Biochemist: The target is a nif-specific ferredoxin III from Candidatus Woesearchaeota: MAELSIISLKVQTSITKAGKLWIPKYFLGCDEDKCISCGQCVQTCPRGVLKLDRIGTRIVSTISDPDNCIGCTACMNACKNQCIICAAKRL

The starting antibody Fv, numbered sequentially along each chain, is: VH: EVQLQQSGAELVKPGASVKLSCKASGYTFTDYYMHWVKQRPGQGLEWIGLIVPSFGTTYYNEKFKTRATLTVDKSSSTAYMQLSSLTSEDSAVYYCARASRRSRYMIMDVWGTGTTVTVSS VL: QIVLTQSPALMAASPGEKVTITCSVSSSVSSISLHWYQQKSETSPKPWIYGASNLASGVPIRFSGSGSGTSYSLTISSLEAEDAATYYCQQSNDESDTFGGGTKLEIK

Structure prediction before any mutation:
């Protein structure tokens, strides 16, 4: 509990295999206006939890299995149009 | 100039399959969705489905889902539609049509020349 | 599946007349998902009006589109001979697109 209070917003933290503290940032969503349906975020996700989903006139990235997202932000970093929003989980 | 060049007329027997092609030129093939649309003689337009060429994801009209297969070959900028278990009701003109991935409207802005399929009994 | 019903199916009008064709949608759709296409005999369809009211490139200003929810229309303020064609409405509001049955417009 004292270790968690280091973070001013009291967010979930994790530890690397080397024991280094880091903050997982989980997939929250996709800015529909910027997404071009390239699929790079889906392909890069190490846990395979994203898909392209058709919502009306748009085909965008969505999360199909949020409990398996590890908060690595690979999807956000792969997106050339900066569409992916990831955030820390607030306790 | 943006063009969608479709394959030539097909004469096929009932129960057979046909594979139609749609070759894109004049634009970046993977920047657009590709739709397929059916039109029987003297009748209206009917949506078959679409494919996202950059990733291969497909969406089908439920009416065609068990018989139609949409694919692409990115290296040749070509979309394909295979239709199986053909009947006389499948005698029609088949169009490919692109839609911009950057447009919020999903409008089919460029249509192919159409391929006539005739299913002879 | 969303059903689009166009009215009339067939009409004839004289040059200079105002023409209105309608598209009734079985359940409410967003206007950004409602489009119109023009098809002339022996040719591929062309985009004509998109998002209910926006004219596609090259479409004459005598054409207009309007509507929301379940009721949409295409209007020609003063008919010209070149407007003879079949007009289709189309929706893209859900995972499946559908077209109306078409309105064939002939010139007297």
């Amino acid at each position: 509990m004292a270790e968690l209070s280091i973070i001013s917003l009291k967010v979930q933290t994790s530890i690397t295999k080397a024991g280094k503290l880091w903050i997982p940032k989980y997939f929250l969503g996709c800015d529909e206006d910027k997404c071009i349906s390239c699929g790079q975020c889906v392909q890069t996700c190490p846990r395979g939890v994203l898909k392209l989903d058709r919502i009306g006139t748009r085909i965008v990235s969505t999360i199909s299995d949020p409990d398996n997202c590890i908060g690595c932000t690979a999807c956000m970093n792969a997106c050339k149009n900066q569409c992916i929003i990831c955030a820390a989980k607030r306790l | 100039e943006v063009q969608l060049q479709q394959s030539g007329a097909e004469l096929v027997k009932p129960g057979a399959s046909v594979k139609l092609s749609c070759k894109a030129s004049g634009y970046t093939f993977t920047d657009y969705y590709m739709h397929w649309v059916k039109q029987r003689p003297g009748q209206g337009l009917e949506w078959i489905g679409l494919i996202v060429p950059s990733f291969g994801t497909t969406y089908y009209n439920e009416k065609f889902k068990t018989r139609a297969t949409l694919t692409v070959d990115k290296s040749s900028s070509t979309a394909y539609m295979q239709l199986s278990s053909l009947t006389s009701e499948d005698s029609a003109v088949y169009y490919c049509a692109r839609a911009s991935r950057r447009s919020r409207y999903m409008i089919m802005d460029v249509w192919g020349t159409g391929t006539t399929v005739t299913v002879s009994s | 599946q969303i059903v689009l019903t166009q009215s009339p199916a067939l009409m004839a009008a004289s040059p200079g007349e105002k023409v209105t064709i309608t598209c009734s949608v079985s359940s409410s759709v967003s206007s950004i998902s409602l489009h119109w296409y023009q098809q002339k005999s022996e040719t591929s369809p062309k985009p004509w009006i998109y998002g209910a009211s926006n004219l596609a490139s090259g479409v004459p200003i005598r054409f207009s589109g309007s509507g929301s929810g379940t009721s949409y229309s295409l209007t020609i303020s003063s008919l010209e001979a070149e407007d003879a064609a079949t007009y289709y409405c189309q929706q893209s509001n859900d995972e499946s697109d559908t077209f109306g049955g078409g309105t064939k417009l002939e010139i007297k």

How does it sit?

Structural biologist: Its heavy-chain loops cover the target's Ile36, Ser37 and Ile59, while the third light-chain loop meets target Arg54. Every structure and outcome here is a computed prediction, not an assay result.

Biochemist: Take heavy-chain Y59E/M106H. Tyr59 hydrogen-bonds to the target's Leu52 backbone and packs on Arg54 and Ile59; Met106 touches target Thr57 and Ile59. Would predicted binding get stronger?

Structural biologist: No, it would weaken, with no reliable pose. Polar replacements may suit the hydrophobic target Ile59 poorly.

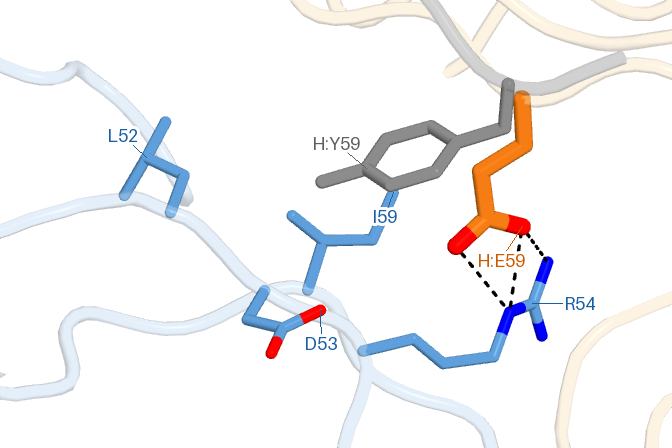
Heavy-chain Y59E near target Leu52, Arg54 and Ile59, with the old side chain gray, the new orange and the target blue. Throughout, dashed lines are the polar contacts of just the one model drawn; the text counts only contacts that most of the models share.

Biochemist: Heavy-chain Arg101 packs on target Ile36 and bonds to its backbone; light-chain Asp94 makes a backbone hydrogen bond with target Arg54. Is R101L/D94S a predicted upgrade?

Structural biologist: No, a downgrade. Its placement is uncertain, and either edit could be responsible.

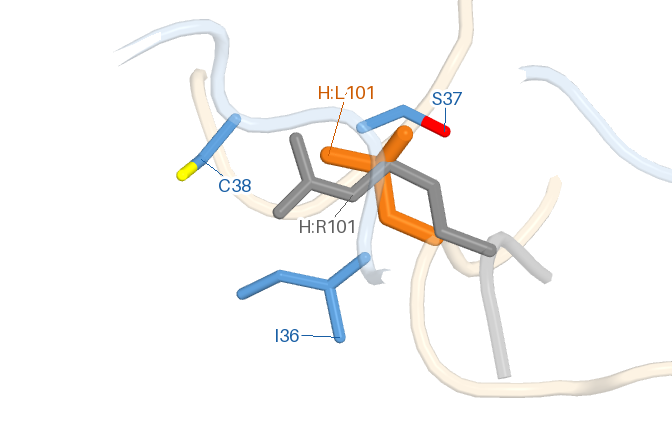
Heavy-chain R101L beside target Ile36, Ser37 and Cys38.

Biochemist: Heavy-chain Arg104 hydrogen-bonds through its backbone to target Thr57, near the like-charged Arg58. Would R104H be a step backward?

Structural biologist: Yes, predicted binding worsens, without a dependable pose. Perhaps length or positive charge matters here despite that neighbour.

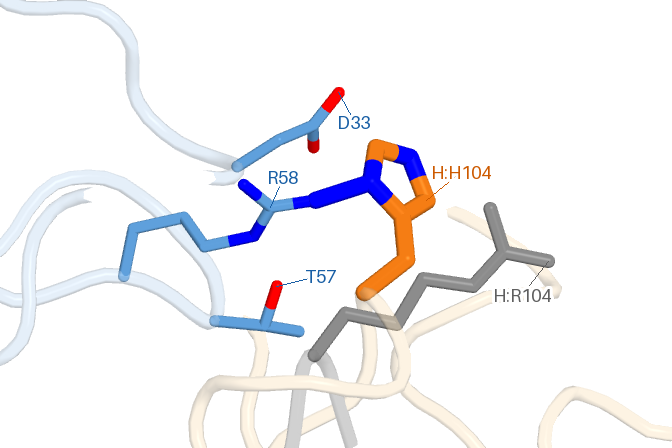
Heavy-chain R104H with target Asp33, Thr57 and Arg58.

Biochemist: Heavy-chain Phe55 rests on target Gly39, Val42 and Leu52. Does F55W diminish predicted binding?

Structural biologist: Yes, and no clear pose emerges. The larger indole may not fit that hydrophobic patch.

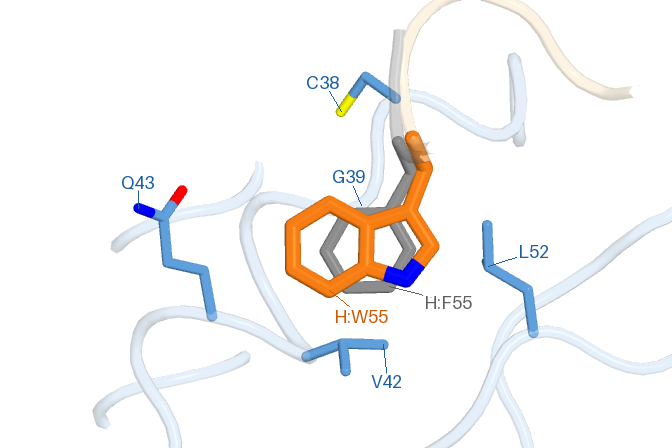
Heavy-chain F55W against target Gly39, Val42 and Leu52.

Biochemist: Heavy-chain Tyr105 only grazes target Thr57. Is Y105R modelled as a stronger binder?

Structural biologist: No, a weaker one, with uncertain docking. So faint an original contact doesn't explain why.

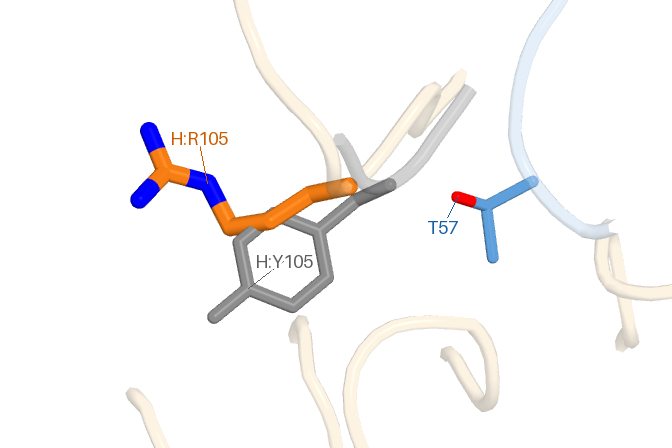
Heavy-chain Y105R near target Thr57.

Biochemist: Heavy-chain S54Y/Y59M replaces the residues bonding to the target's Ser37 and Leu52 backbones, respectively. A weaker or stronger partner?

Structural biologist: Weaker, the prediction suggests, and not reliably placed. Losing either hydrogen bond could matter.

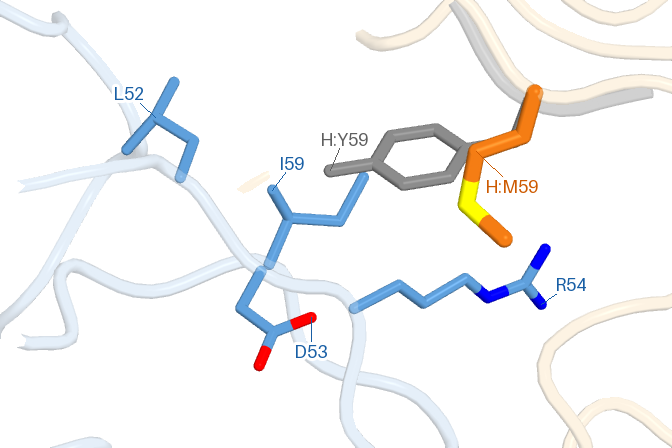
Heavy-chain Y59M, overlaid on the earlier pose, near target Leu52, Arg54 and Ile59.

Biochemist: Heavy-chain Leu50 packs on target Arg54, and light-chain Ser33 brushes target Thr57. Would L50R/S33R strengthen binding?

Structural biologist: No, it is expected to weaken, and the pose is unresolved. Added positive charge near target Arg54 may be unwelcome.

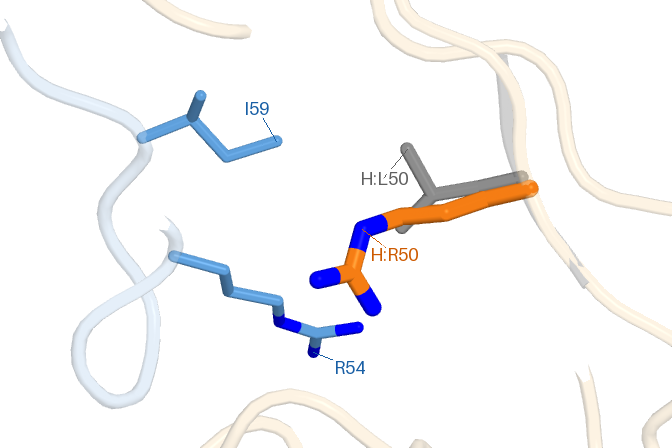
Heavy-chain L50R, overlaid on the earlier pose, beside target Arg54 and Ile59.

Biochemist: Light-chain Ile32 skims target Thr57, while light-chain Asp97 forms a salt bridge with target Arg54. Is I32T/D97Y an upgrade?

Structural biologist: No, a predicted downgrade, lacking a trustworthy pose. Removing the bridging charge is the likelier cause, though it isn't isolated.

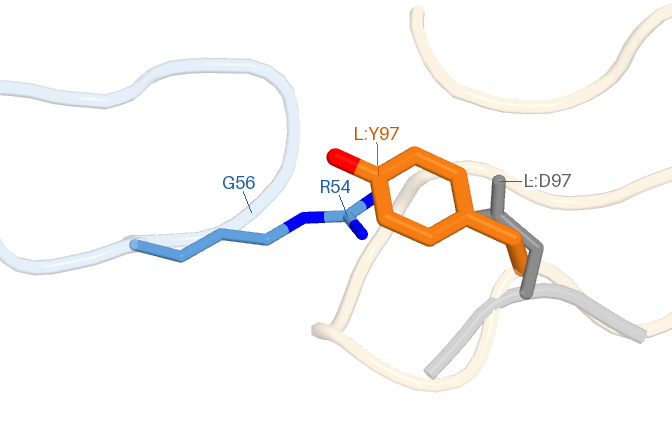
Light-chain D97Y, overlaid on the earlier pose, near target Arg54 and Gly56.

Biochemist: Heavy-chain S54M/Y59A revisits the pair bonding to target Ser37 and Leu52. A step backward?

Structural biologist: Yes, computed binding worsens, and docking is unclear. Neither replacement has a hydroxyl, and alanine offers little packing surface.

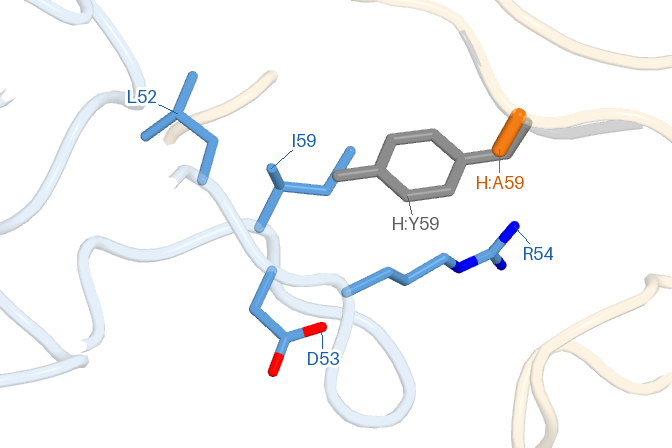
Heavy-chain Y59A, overlaid on the earlier pose, near target Leu52, Arg54 and Ile59.

Biochemist: Heavy-chain S54F alone changes the serine bonded to target Ser37. Is predicted binding diminished?

Structural biologist: Yes, again without a settled pose. A small hydrogen-bonding residue probably fits against that backbone better than a bulky one.

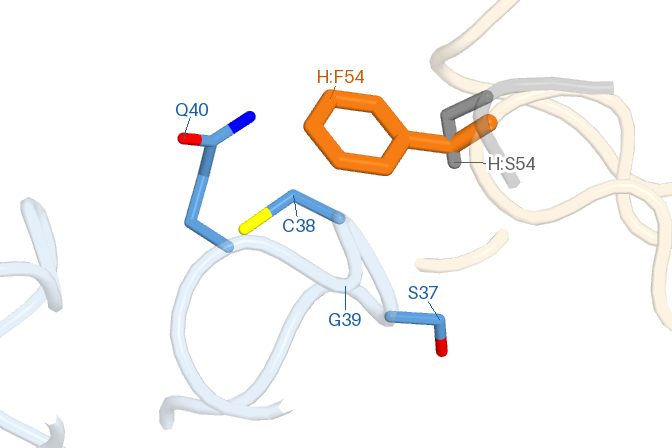
Heavy-chain S54F, overlaid on the earlier pose, beside target Ser37, Cys38 and Gly39.

Biochemist: Heavy-chain Thr57 grazes target Leu52. Light-chain Glu95 makes a backbone hydrogen bond with target Arg54 and lies near Asp53. Is T57S/E95T a stronger binder?

Structural biologist: Yes, stronger in prediction, and it becomes the working design. Heavy-chain Ser57 still grazes Leu52, light-chain Thr95 only brushes Arg54, and heavy-chain Tyr59 gains packing on Asp53. Relieved repulsion from Asp53 may help, but the edits come together.

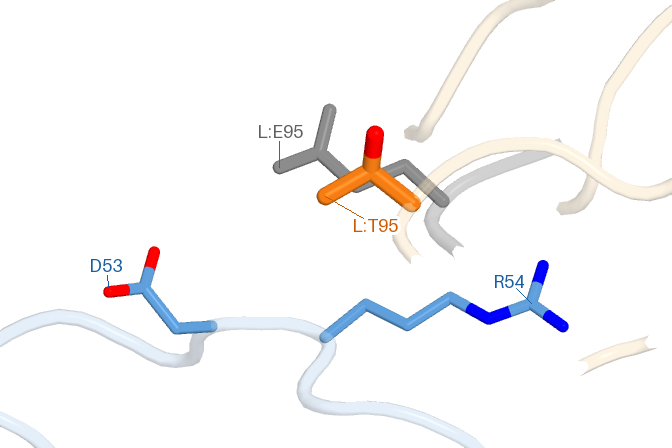
Light-chain E95T beside target Asp53 and Arg54.

Biochemist: Heavy-chain Tyr33 hydrogen-bonds to target Ser37 and packs on it and Ile59. Is Y33M a weaker or stronger partner than this working design?

Structural biologist: Far weaker, as modelled, with no convincing pose. Methionine lacks both ring and hydroxyl, so it probably cannot do both jobs.

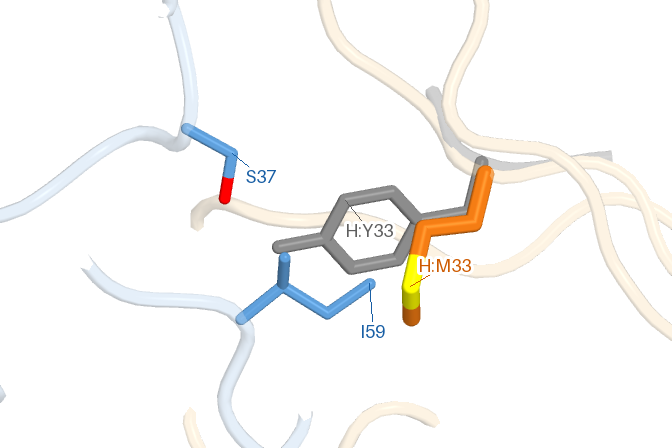
Heavy-chain Y33M, overlaid on the earlier pose, near target Ser37 and Ile59.

Biochemist: Heavy-chain Tyr59 spans target Leu52, Asp53, Arg54 and Ile59, and light-chain Asp97 pairs with that arginine. Would Y59L/D97N strengthen binding?

Structural biologist: No, predicted binding falls sharply and placement is uncertain. Giving up a hydrogen bond and a salt bridge together is plausibly costly.

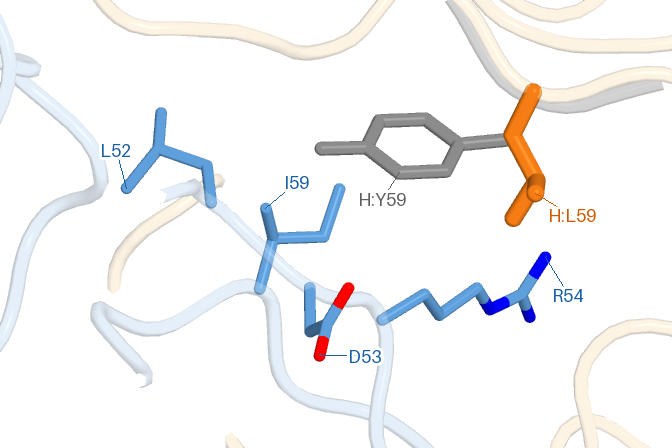
Heavy-chain Y59L, overlaid on the earlier pose, near target Leu52, Arg54 and Ile59.

Biochemist: Heavy-chain Arg101 still bonds to and packs on target Ile36. Is R101V an upgrade?

Structural biologist: Yes, a large predicted upgrade, and it joins the working design. Valine keeps the packing without the hydrogen bond. Heavy-chain Val52 gains contact with target Ser37, and heavy-chain Ser103 a backbone bond with target Arg58, while heavy-chain Leu50 and Tyr59 leave target Arg54 and Asp53, respectively. A compact hydrophobe may let the loops settle better.

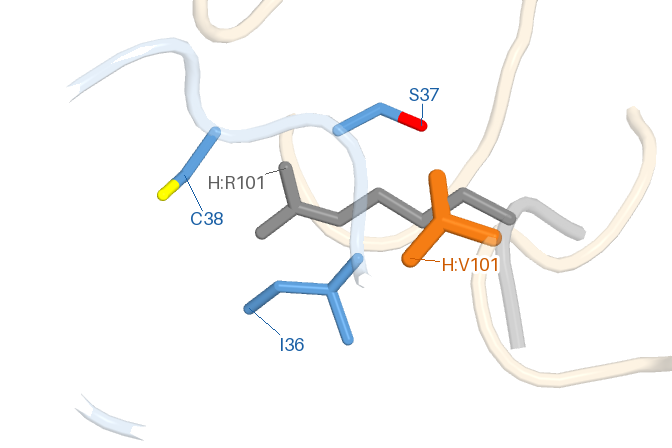
Heavy-chain R101V beside target Ile36, Ser37 and Cys38.

Biochemist: Heavy-chain Ser57 brushes target Leu52, and heavy-chain Val101 rests on target Ile36. Would S57V/V101I be a step backward from there?

Structural biologist: Yes, a big one in prediction. Both new residues pack on those partners, and heavy-chain Met106 reaches target Arg54. But heavy-chain Tyr33 loses its packing on Ser37, Arg102 its packing on Ile36, and Ser103 its bond with Arg58. Extra bulk at either position may displace the loops.

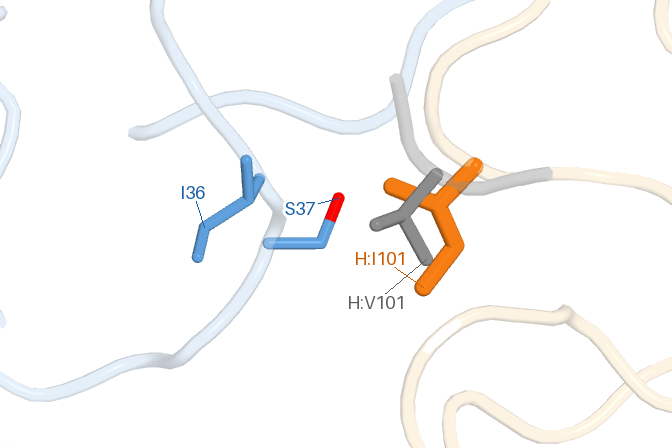
Heavy-chain V101I near target Ile36 and Ser37.

Biochemist: Light-chain Ser92 lightly touches target Arg54, Gly56 and Thr57; light-chain Ser96 has no lasting contact. Does S92A/S96P diminish binding?

Structural biologist: No, predicted binding is enhanced, and both edits are kept. Light-chain Ala92 makes a backbone hydrogen bond with target Arg54, which heavy-chain Leu50 packs on again. Light-chain Pro96 has no steady contact but may stiffen the loop; neither edit can claim sole credit.

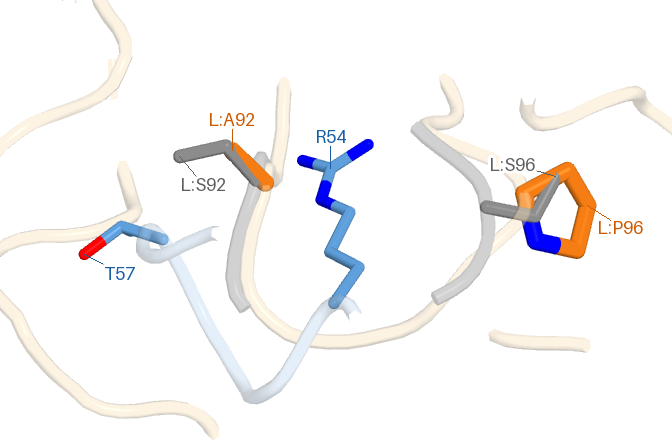
Light-chain S92A/S96P near target Arg54 and Thr57.

Biochemist: Heavy-chain Arg104 now has a salt bridge with target Asp33, besides its backbone bond to Thr57. Is R104K a stronger binder?

Structural biologist: No, it is predicted to bind about as well, so arginine stays. Lysine keeps the backbone bond but loses the bridge, which therefore seems dispensable.

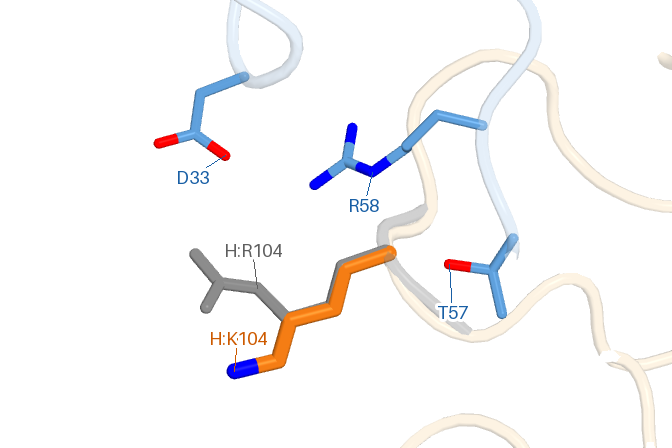
Heavy-chain R104K with target Asp33, Thr57 and Arg58.

Biochemist: Heavy-chain Tyr33 engages target Ser37 and Ile59, and heavy-chain Ser103 skims target Thr57 and Arg58. Is Y33W/S103Y a weaker or stronger partner?

Structural biologist: Much weaker, by prediction. Tryptophan keeps the packing but loses the hydrogen bond, and the new tyrosine finds no steady contact. Heavy-chain Met106 gains target Arg54, while heavy-chain Val52 and Arg102 lose target Ser37 and Ile36, respectively. The missing hydroxyl or either larger side chain could be responsible.

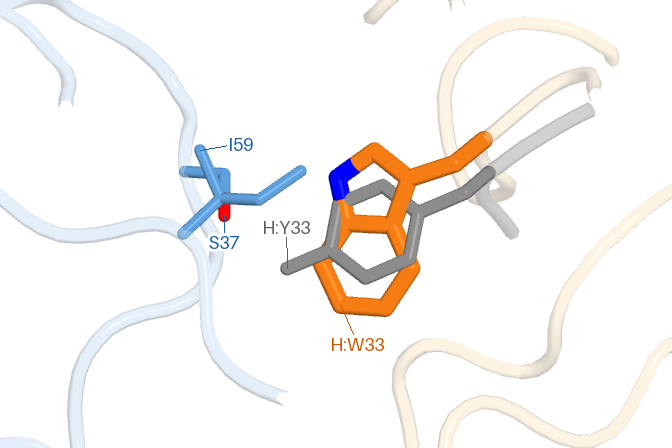
Heavy-chain Y33W against target Ser37 and Ile59.

Biochemist: Which design comes out best?

Structural biologist: The one carrying heavy-chain T57S/R101V and light-chain S92A/E95T/S96P. It is predicted to bind far better than the start, with moderate confidence in its interface. Its sequence is: VH: EVQLQQSGAELVKPGASVKLSCKASGYTFTDYYMHWVKQRPGQGLEWIGLIVPSFGSTYYNEKFKTRATLTVDKSSSTAYMQLSSLTSEDSAVYYCARASVRSRYMIMDVWGTGTTVTVSS VL: QIVLTQSPALMAASPGEKVTITCSVSSSVSSISLHWYQQKSETSPKPWIYGASNLASGVPIRFSGSGSGTSYSLTISSLEAEDAATYYCQQANDTPDTFGGGTKLEIK

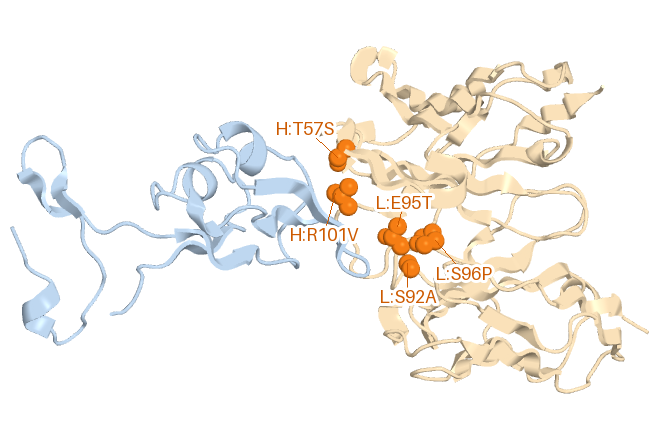
The final complex, with the target pale blue, the binder pale orange and changed side chains as orange spheres.

Biochemist: So what does this target want?

Structural biologist: On the heavy-chain side, the predictions favor tyrosines at 33 and 59, which combine hydrogen bonds with packing around target Ile59, supported by Leu50, Val52 and Met106. They favor a small serine at 54 by the target's Ser37 backbone, phenylalanine at 55 on its Val42 and Leu52, valine at 101 on its Ile36, and arginine or lysine at 104.

On the light-chain side, they favor holding target Arg54 with Asp97 and the Ala92 backbone, with a neutral residue at 95, although these preferences rest on paired edits. They argue against extra bulk at heavy-chain 54 and 55, against replacing either tyrosine, and, more tentatively, against placing like charges beside target Asp53 or Arg54.